# An antibody Fv against a heavy-metal-associated domain

The target was a heavy-metal-associated domain-containing protein from an Ignavibacteria bacterium.

Target sequence: MTNKYKVTGMTCSHCVAMVQKTLSGIEGLESVIVTLDPPEAEIKMNHHIEISILNSILEKAGNYKLEESENSNSKECAD

Starting Fv, numbered sequentially along each chain: VH: QVQLQESGPGLVEPSGTLSLTCAVSGGSIGGWNWWTWVRQTPGTGLEWIGEIASNGTTNYNPSLKSRVTISVDKSKNQFSLKLSSVIAADTAAYYCARSDVPLFYLDYWGQGTLVTVSS VL: DIQMTQSPSSLSASVGDRVSITCRASQNIDNKLNWYQQKPGKAPKLLINAASNLESGVPSRVSGSGSGTDFTLTISSLQSEDFATYYCQQGYSERLTFGQGTKVEIK

Predicted complex (target, then binder):
């Protein structure tokens, strides 16, 4: 199941790497691709993890926050 | 309250393998925490060895990487350190530690255990 | 990699004194600088993360400041429990590195 989130707080490539590493250590995330332009994270989950949990972890790494987009709802992802 | 306790042999022969275990209590090793080994000597001070996430992702100190293996055993709620080909300079107090963010800070520490490499 | 240089390596002070310890990084680390206190025979204890964020239970007389390459730990009115060794540590690069420590002793 793949979700795409907007990411706020990233200003440089170091920020991208930090968000990437922080999310990549979370159990249940199969793949994480973070980009600066556009500022987004594409996350493949093997089970659902609430955005609020992801954000509580990112808050400790820096001023980073994921935001829902219209197409990021896991219930709407069909493969 | 999470608590960390190191265990393992306090004496290791040169060229042998240093092997330590950290037992985690008061919390689960699973999820999103990072589990860390640090060592300390009067000569070199504090030296970060490496860390492991519960999903097996590791970050190792490049100066030790060729000799270091950190592993997690979720069924025993433990993580471990193996340092191979030890020399006298590996004599140190070894600490296990925890963080909820990789490569940043360490907010919980074990009591530490002295390991001596004797010739 | 990133070298952390603390100053001074030791200092002697009395209860009530204001003390400051500096930490210089060999390159810009933004605010990714942490401070630890260590007493003899004990593990280090995290005091401050991200240059200025006090950990829970740390008294308000302890503060941190700085960004980039130059950082300061200040104890505004030294108490008997503050005699310890203090370490700075960067968490910016792909490894953690610590300063060599500053020992704060009773005068």
């Amino acid at each position: 199941m793949t979700n795409k989130y907007k990411v706020t707080g990233m200003t440089c490539s170091h920020c991208v790497a930090m968000v990437q590493k922080t999310l990549s250590g979370i159990e249940g995330l199969e793949s994480v691709i973070v980009t600066l332009d556009p500022p987004e994270a594409e996350i493949k989950m093997n089970h659902h993890i609430e955005i609020s949990i992801l954000n509580s972890i990112l808050e400790k790494a820096g001023n980073y926050k994921l935001e829902e987009s219209e197409n990021s709802n896991s219930k709407e992802c069909a493969d | 309250q999470v608590q960390l306790q190191e265990s393992g042999p306090g004496l290791v022969e040169p060229s042998g393998t240093l092997s330590l275990t950290c037992a985690v209590s008061g919390g689960s090793i699973g999820g999103w925490n990072w589990w860390t080994w640090v060592r300390q000597t009067p000569g070199t001070g504090l030296e970060w060895i490496g860390e492991i996430a519960s999903n097996g992702t590791t970050n190792y100190n490049p100066s030790l990487k060729s000799r270091v293996t950190i592993s997690v055993d979720k069924s025993k709620n433990q993580f471990s350190l193996k340092l191979s080909s030890v020399i006298a300079a590996d004599t140190a107090a070894y600490y296990c530690a925890r963080s909820d963010v990789p490569l940043f800070y360490l907010d919980y520490w074990g009591q530490g255990t002295l390991v001596t490499v004797s010739s | 990699d990133i070298q952390m240089t603390q100053s001074p390596s030791s200092l002697s002070a009395s209860v009530g004194d204001r003390v400051s310890i500096t930490c210089r990084a060999s390159q810009n680390i933004d605010n990714k600088l942490n401070w630890y206190q260590q007493k003899p025979g004990k593990a280090p204890k995290l005091l401050i993360n991200a240059a200025s964020n006090l950990e829970s239970g740390v008294p308000s007389r302890v503060s941190g400041s700085g960004s980039g390459t130059d950082f300061t730990l200040t104890i505004s009115s030294l108490q008997s429990e503050d005699f310890a060794t203090y370490y700075c540590q960067q968490g910016y690069s792909e490894r953690l590195t610590f300063g060599q420590g500053t020992k704060v002793e009773i005068k």

All structures were modelled, and their effects on binding were predicted rather than measured.

## The heavy-chain loops

The first design combined heavy W32Y/N55R with light N53T. Heavy Trp32 had rested on target Ile26, Ile53 and Ile57, heavy Asn55 had touched Gly25 and hydrogen-bonded to the Ser24 backbone, and light Asn53 had no lasting contact. The combination was predicted to impair binding. Tyr32 kept the isoleucines and Arg55 added backbone hydrogen bonds to target Ile26 and Leu29, so the contacts did not explain the loss.

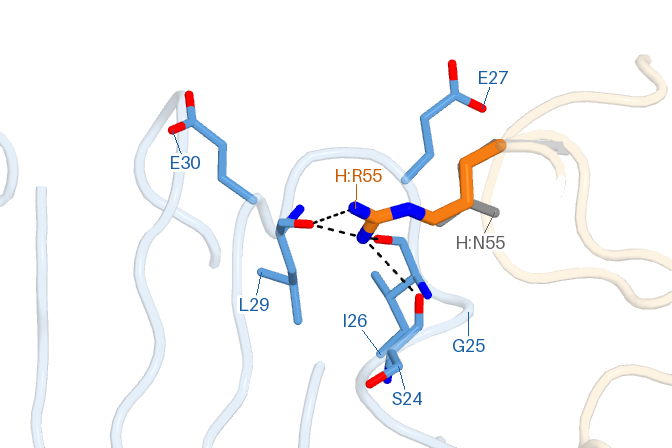
Heavy N55R beside target Ser24, Ile26 and Leu29, with the old side chain gray, the new one orange and target residues blue. Dashes in these pictures mark polar contacts in a single prediction; the text follows the consensus of the predictions, so the two can differ.

Heavy V101Y replaced a valine lying against target Lys60 and Ala61. The variant was predicted to bind less avidly than the incumbent, still the starting Fv. The tyrosine met target Thr22, Gly25, Ile26 and Ile57 as the binder moved, and heavy Lys74 lost its salt bridge to Glu27. The ring may have been too bulky for the original fit.

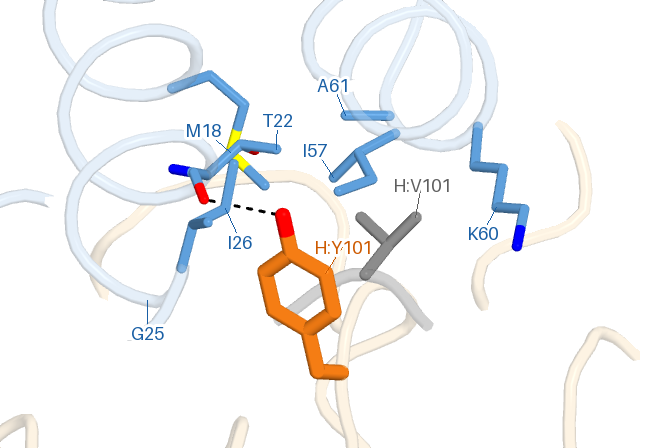
Heavy V101Y among target Thr22, Ile26, Ile57, Lys60 and Ala61.

Heavy N59I changed an asparagine with no persistent target contact. With it introduced, predicted affinity held steady, and it was not kept. The isoleucine found no partner either.

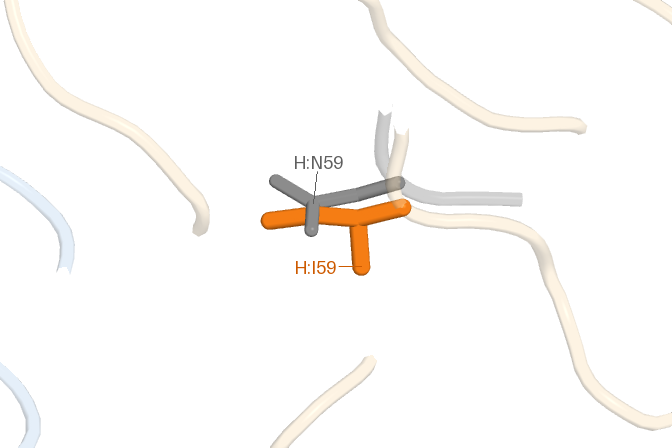
Heavy N59I, with no target residue near enough to draw.

Heavy W32Y/N55S/D100A altered the isoleucine contact, the hydrogen bond to target Ser24 and a salt bridge to target Lys60. The computed verdict was reduced binding. Tyr32 again kept its partners, but Ser55 only leaned on target Glu27, Ala100 could not pair with the lysine's charge, and heavy Gly31 lost a hydrogen bond to Glu27. These polar losses were a plausible cause, though none was isolated.

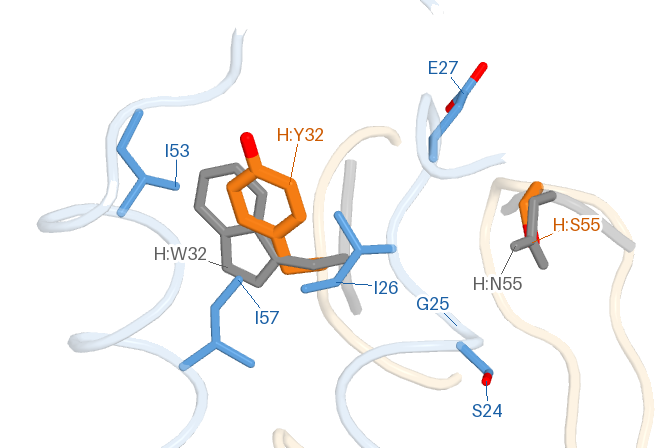
Heavy W32Y/N55S near target Ser24, Glu27, Ile26, Ile53 and Ile57.

Next came heavy S54K/P102L with light E94Q. Ser54 had grazed target Glu27, Pro102 had sat against Lys21 and Thr22, and Glu94 had formed a salt bridge with Lys21. In the model, the set made the binder less sticky. The Fv reoriented, with Lys54 pairing with target Glu27 and Leu102 reaching Met18 and Ala61, while Gln94 gave up the Lys21 bridge. The new contacts apparently did not repay those lost.

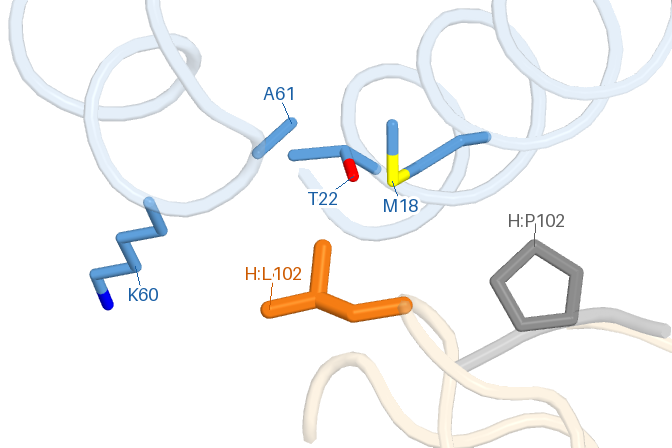
Heavy P102L, superposed on the old binder, with target Met18, Thr22, Lys60 and Ala61.

Heavy T57L/D100E came with light G91S. Thr57 had brushed target Ser24, Asp100 had paired with target Lys60, and Gly91 had no regular partner. Engineered into the incumbent, these mutations tightened predicted binding and were carried forward. Leu57 settled against Ser24, Glu100 preserved the salt bridge, Ser91 stayed clear, and heavy Val101 gained target Thr22. Fuller packing may have helped, but no single mutation could be credited.

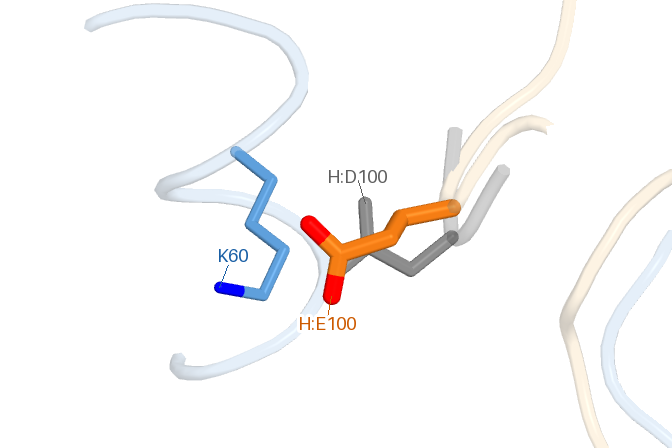
Heavy D100E beside target Lys60.

## CDR-H1 and CDR-H2 along the Lys21 helix

Heavy W34L replaced a tryptophan resting on target Gly25. It was predicted to improve binding, and the design became the incumbent. The binder shifted so that Leu34 and heavy Glu51 lay against target Lys21. Heavy Gly31 lost its hydrogen bonds to Glu27, while heavy Asn33 gained a backbone-to-backbone bond with Gly25. The smaller side chain seemingly let the loops sit differently on the helix, where leucine suited the lysine's hydrocarbon stem.

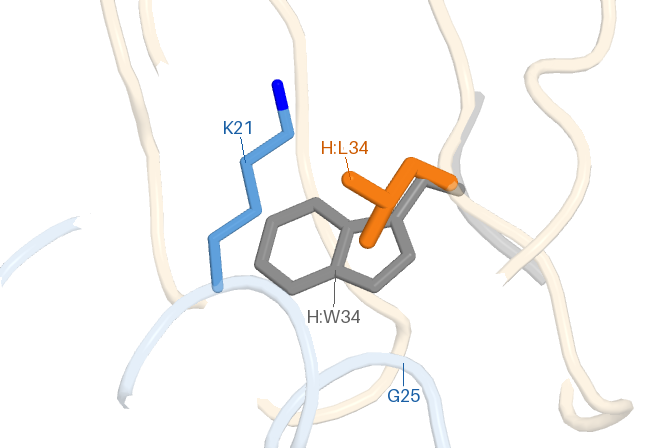
Heavy W34L, superposed on the old binder, with target Lys21 and Gly25.

Heavy N59I was tried again, now that Asn59 skimmed target Lys21. The variant was expected to bind about as well as the incumbent and was set aside. Ile59 met the lysine, but heavy Glu51 lost its packing there, perhaps an even trade.

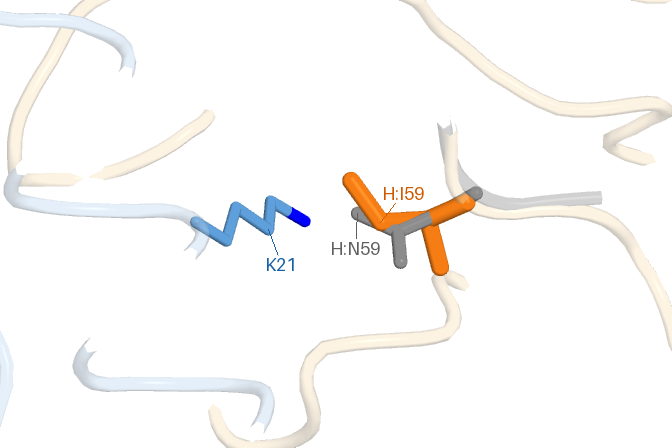
Heavy N59I beside target Lys21.

Heavy N55S shortened an asparagine that now hydrogen-bonded to target Ser24 and the Leu29 backbone and touched Glu30. With it introduced, predicted affinity fell. Serine only grazed those residues, presumably lacking the reach to make the same bonds.

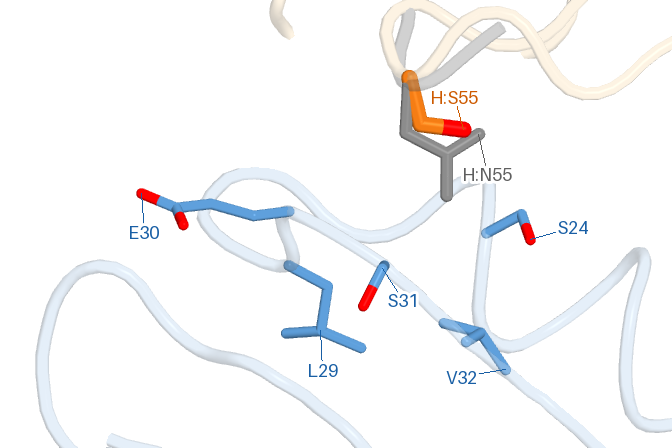
Heavy N55S with target Ser24, Leu29 and Glu30.

## CDR-H3 and the surrounding loops

Heavy F104T removed a ring lying across target Met18, Lys21 and Thr22. The computed verdict was greatly reduced binding. The variant could not be placed reliably, so its contacts were unknown. A small polar residue probably could not replace that broad nonpolar surface.

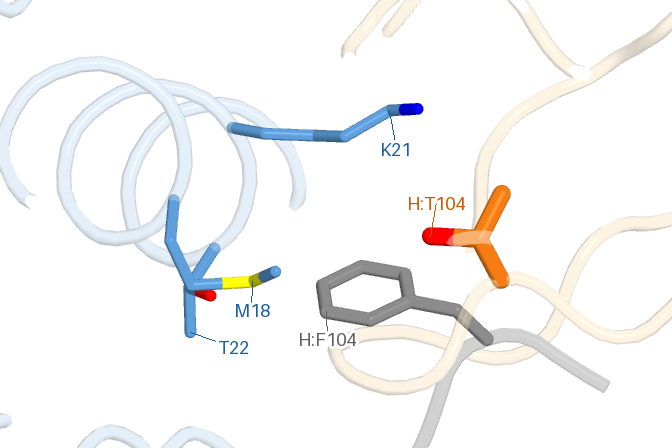
Heavy F104T with target Met18, Lys21 and Thr22.

Heavy G31S added a side chain where glycine only brushed target Gly25 and Glu27. The modelled binder was no more or less sticky, and the incumbent stayed. Serine made the same faint contacts, suggesting that the position had become peripheral.

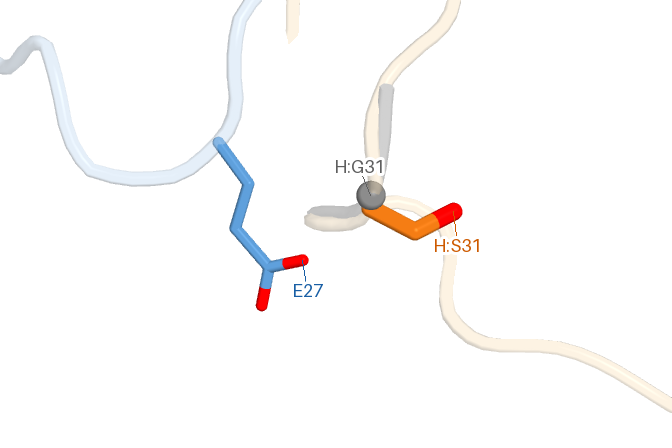
Heavy G31S near target Glu27.

Heavy L34W/L57T restored two starting residues, alongside light R95S. Leu34 had touched target Lys21, Leu57 had covered Gln20, Lys21 and Ser24, and Arg95 had grazed His14. Together the mutations loosened predicted binding. The binder moved, returning Trp34 to target Gly25 and breaking the heavy Asn33 backbone bond. Thr57 hydrogen-bonded to the Ser24 backbone, and Ser95 held no contact. This fitted the earlier computed gain from Leu34, without separating the mutations.

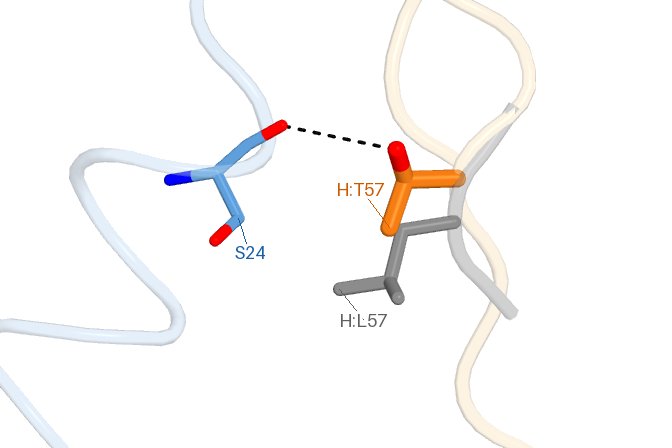
Heavy L57T, superposed on the old binder, beside target Ser24.

Heavy L34Y/L103M/F104I changed residues touching, respectively, target Lys21, Lys60 and the Met18/Lys21/Thr22 patch. The set was predicted to impair binding severely. Tyr34 added contacts with target Ser24 and Gly25 and a hydrogen bond to the Lys21 backbone, Met103 kept Lys60, and Ile104 retained only Lys21. Given F104T, losing the phenylalanine was the leading suspect, though renewed bulk at heavy 34 could have contributed.

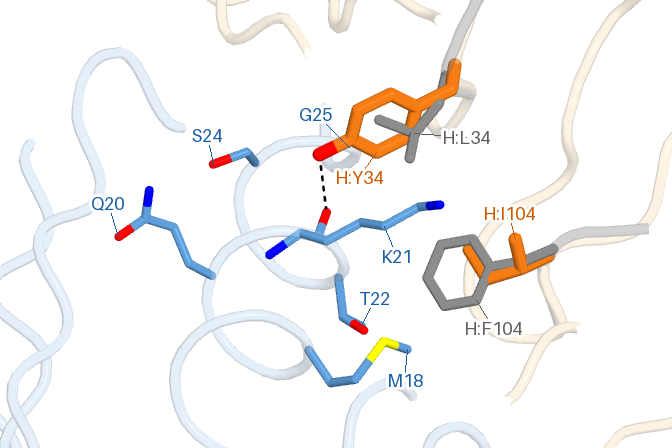
Heavy L34Y/F104I with target Met18, Lys21, Thr22, Ser24 and Gly25.

## CDR-L3 and the heavy-chain flank

Heavy S54A/N59I was paired with light R95H. Ser54 had no lasting contact, while Asn59 and Arg95 skimmed target Lys21 and His14, respectively. The variant was predicted to bind more avidly than the incumbent, and replaced it. Ile59 lay against Lys21, but neither Ala54 nor His95 engaged the target. Since N59I alone had been neutral, the gain presumably involved the other mutations, in a way the contacts did not reveal.

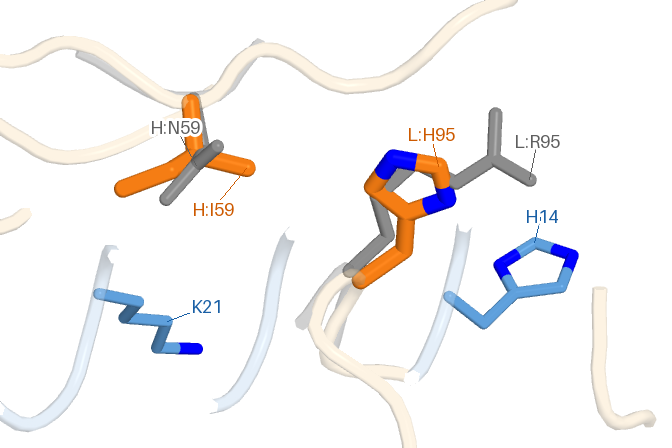
Heavy N59I and light R95H with target Lys21 and His14.

Light S91A/Y92F/S93R changed three residues that grazed target Met18, with Ser93 also brushing Lys21. With these introduced, predicted affinity held steady, and they were not kept. Arg93 reached target His14, Ala91 and Phe92 stayed marginal, and heavy Leu103 lost target Lys60. This edge seemed tolerant of change.

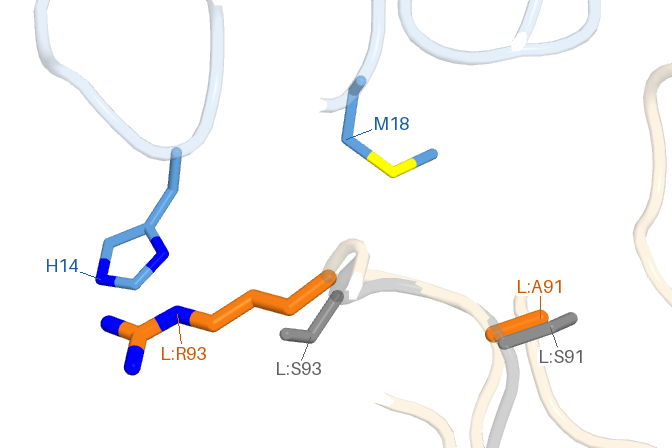
Light S91A/S93R near target His14 and Met18.

Heavy E51K reversed the charge of a glutamate that formed a salt bridge with target Lys21. The computed verdict was sharply reduced binding. No dependable binding arrangement emerged, probably because an attraction had become a repulsion between two lysines.

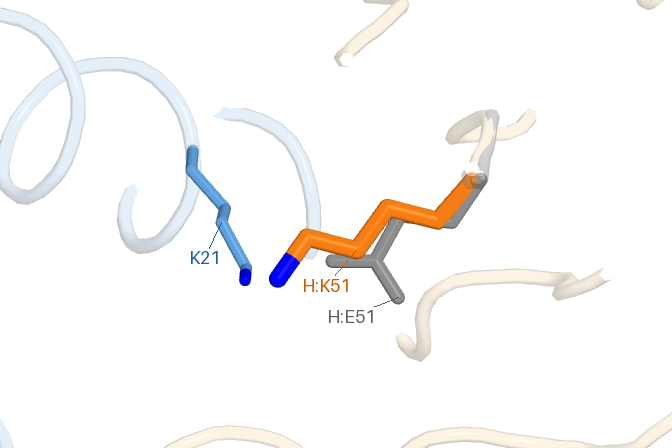
Heavy E51K, overlaid on the earlier design, beside target Lys21.

Heavy N33A trimmed a residue whose backbone hydrogen-bonded to that of target Gly25. The modelled binder was about as sticky as before, so the incumbent stood. Alanine kept the bond, which evidently did not need the asparagine side chain.

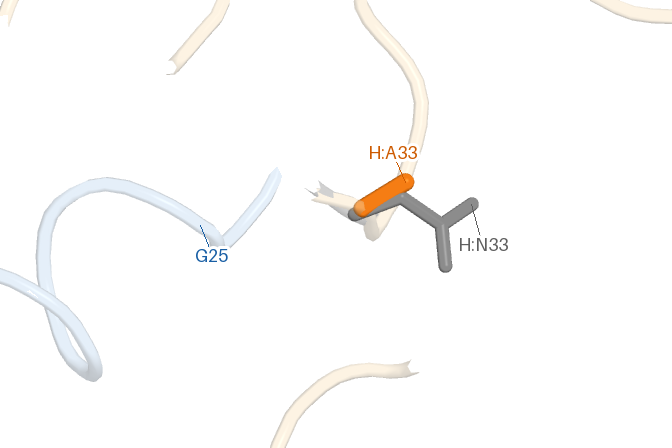
Heavy N33A beside target Gly25.

## The interface as a whole

The best design carried heavy W34L/S54A/T57L/N59I/D100E and light G91S/R95H. It was predicted to bind far better than the starting Fv, with a confidently modelled interface.

Final sequence: VH: QVQLQESGPGLVEPSGTLSLTCAVSGGSIGGWNLWTWVRQTPGTGLEWIGEIAANGLTIYNPSLKSRVTISVDKSKNQFSLKLSSVIAADTAAYYCARSEVPLFYLDYWGQGTLVTVSS VL: DIQMTQSPSSLSASVGDRVSITCRASQNIDNKLNWYQQKPGKAPKLLINAASNLESGVPSRVSGSGSGTDFTLTISSLQSEDFATYYCQQSYSEHLTFGQGTKVEIK

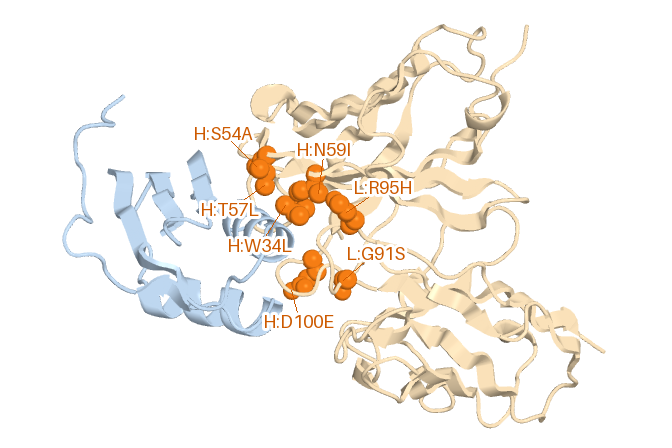
The final complex, with the target pale blue, the binder pale orange and side chains differing from the start as orange spheres.

The predictions favored a binder built around target Lys21, with an acid at heavy 51 for its charge and the ring of heavy Phe104 spanning it, Met18 and Thr22. Leucine was preferred to tryptophan at heavy 34, against the same lysine. Along the helix, heavy Asn55 supplied hydrogen bonds to target Ser24 and Leu29, and heavy Leu57 covered Gln20 and Ser24.

Further contacts came from heavy Trp32 on target Ile26, Glu27 and Ile57, heavy Pro102 on Ile57, Lys60 and Ala61, and light Glu94 on His14, Ala17 and Met18. These binder residues were replaced only in combinations, so their individual worth remained uncertain. Heavy 31, 33 and 59 and light 91–93 tolerated the substitutions tried.

The predictions argued against a positive charge at heavy 51, a smaller side chain at heavy 104 or 55, and a bulky ring at heavy 34 or, in the starting arrangement, heavy 101.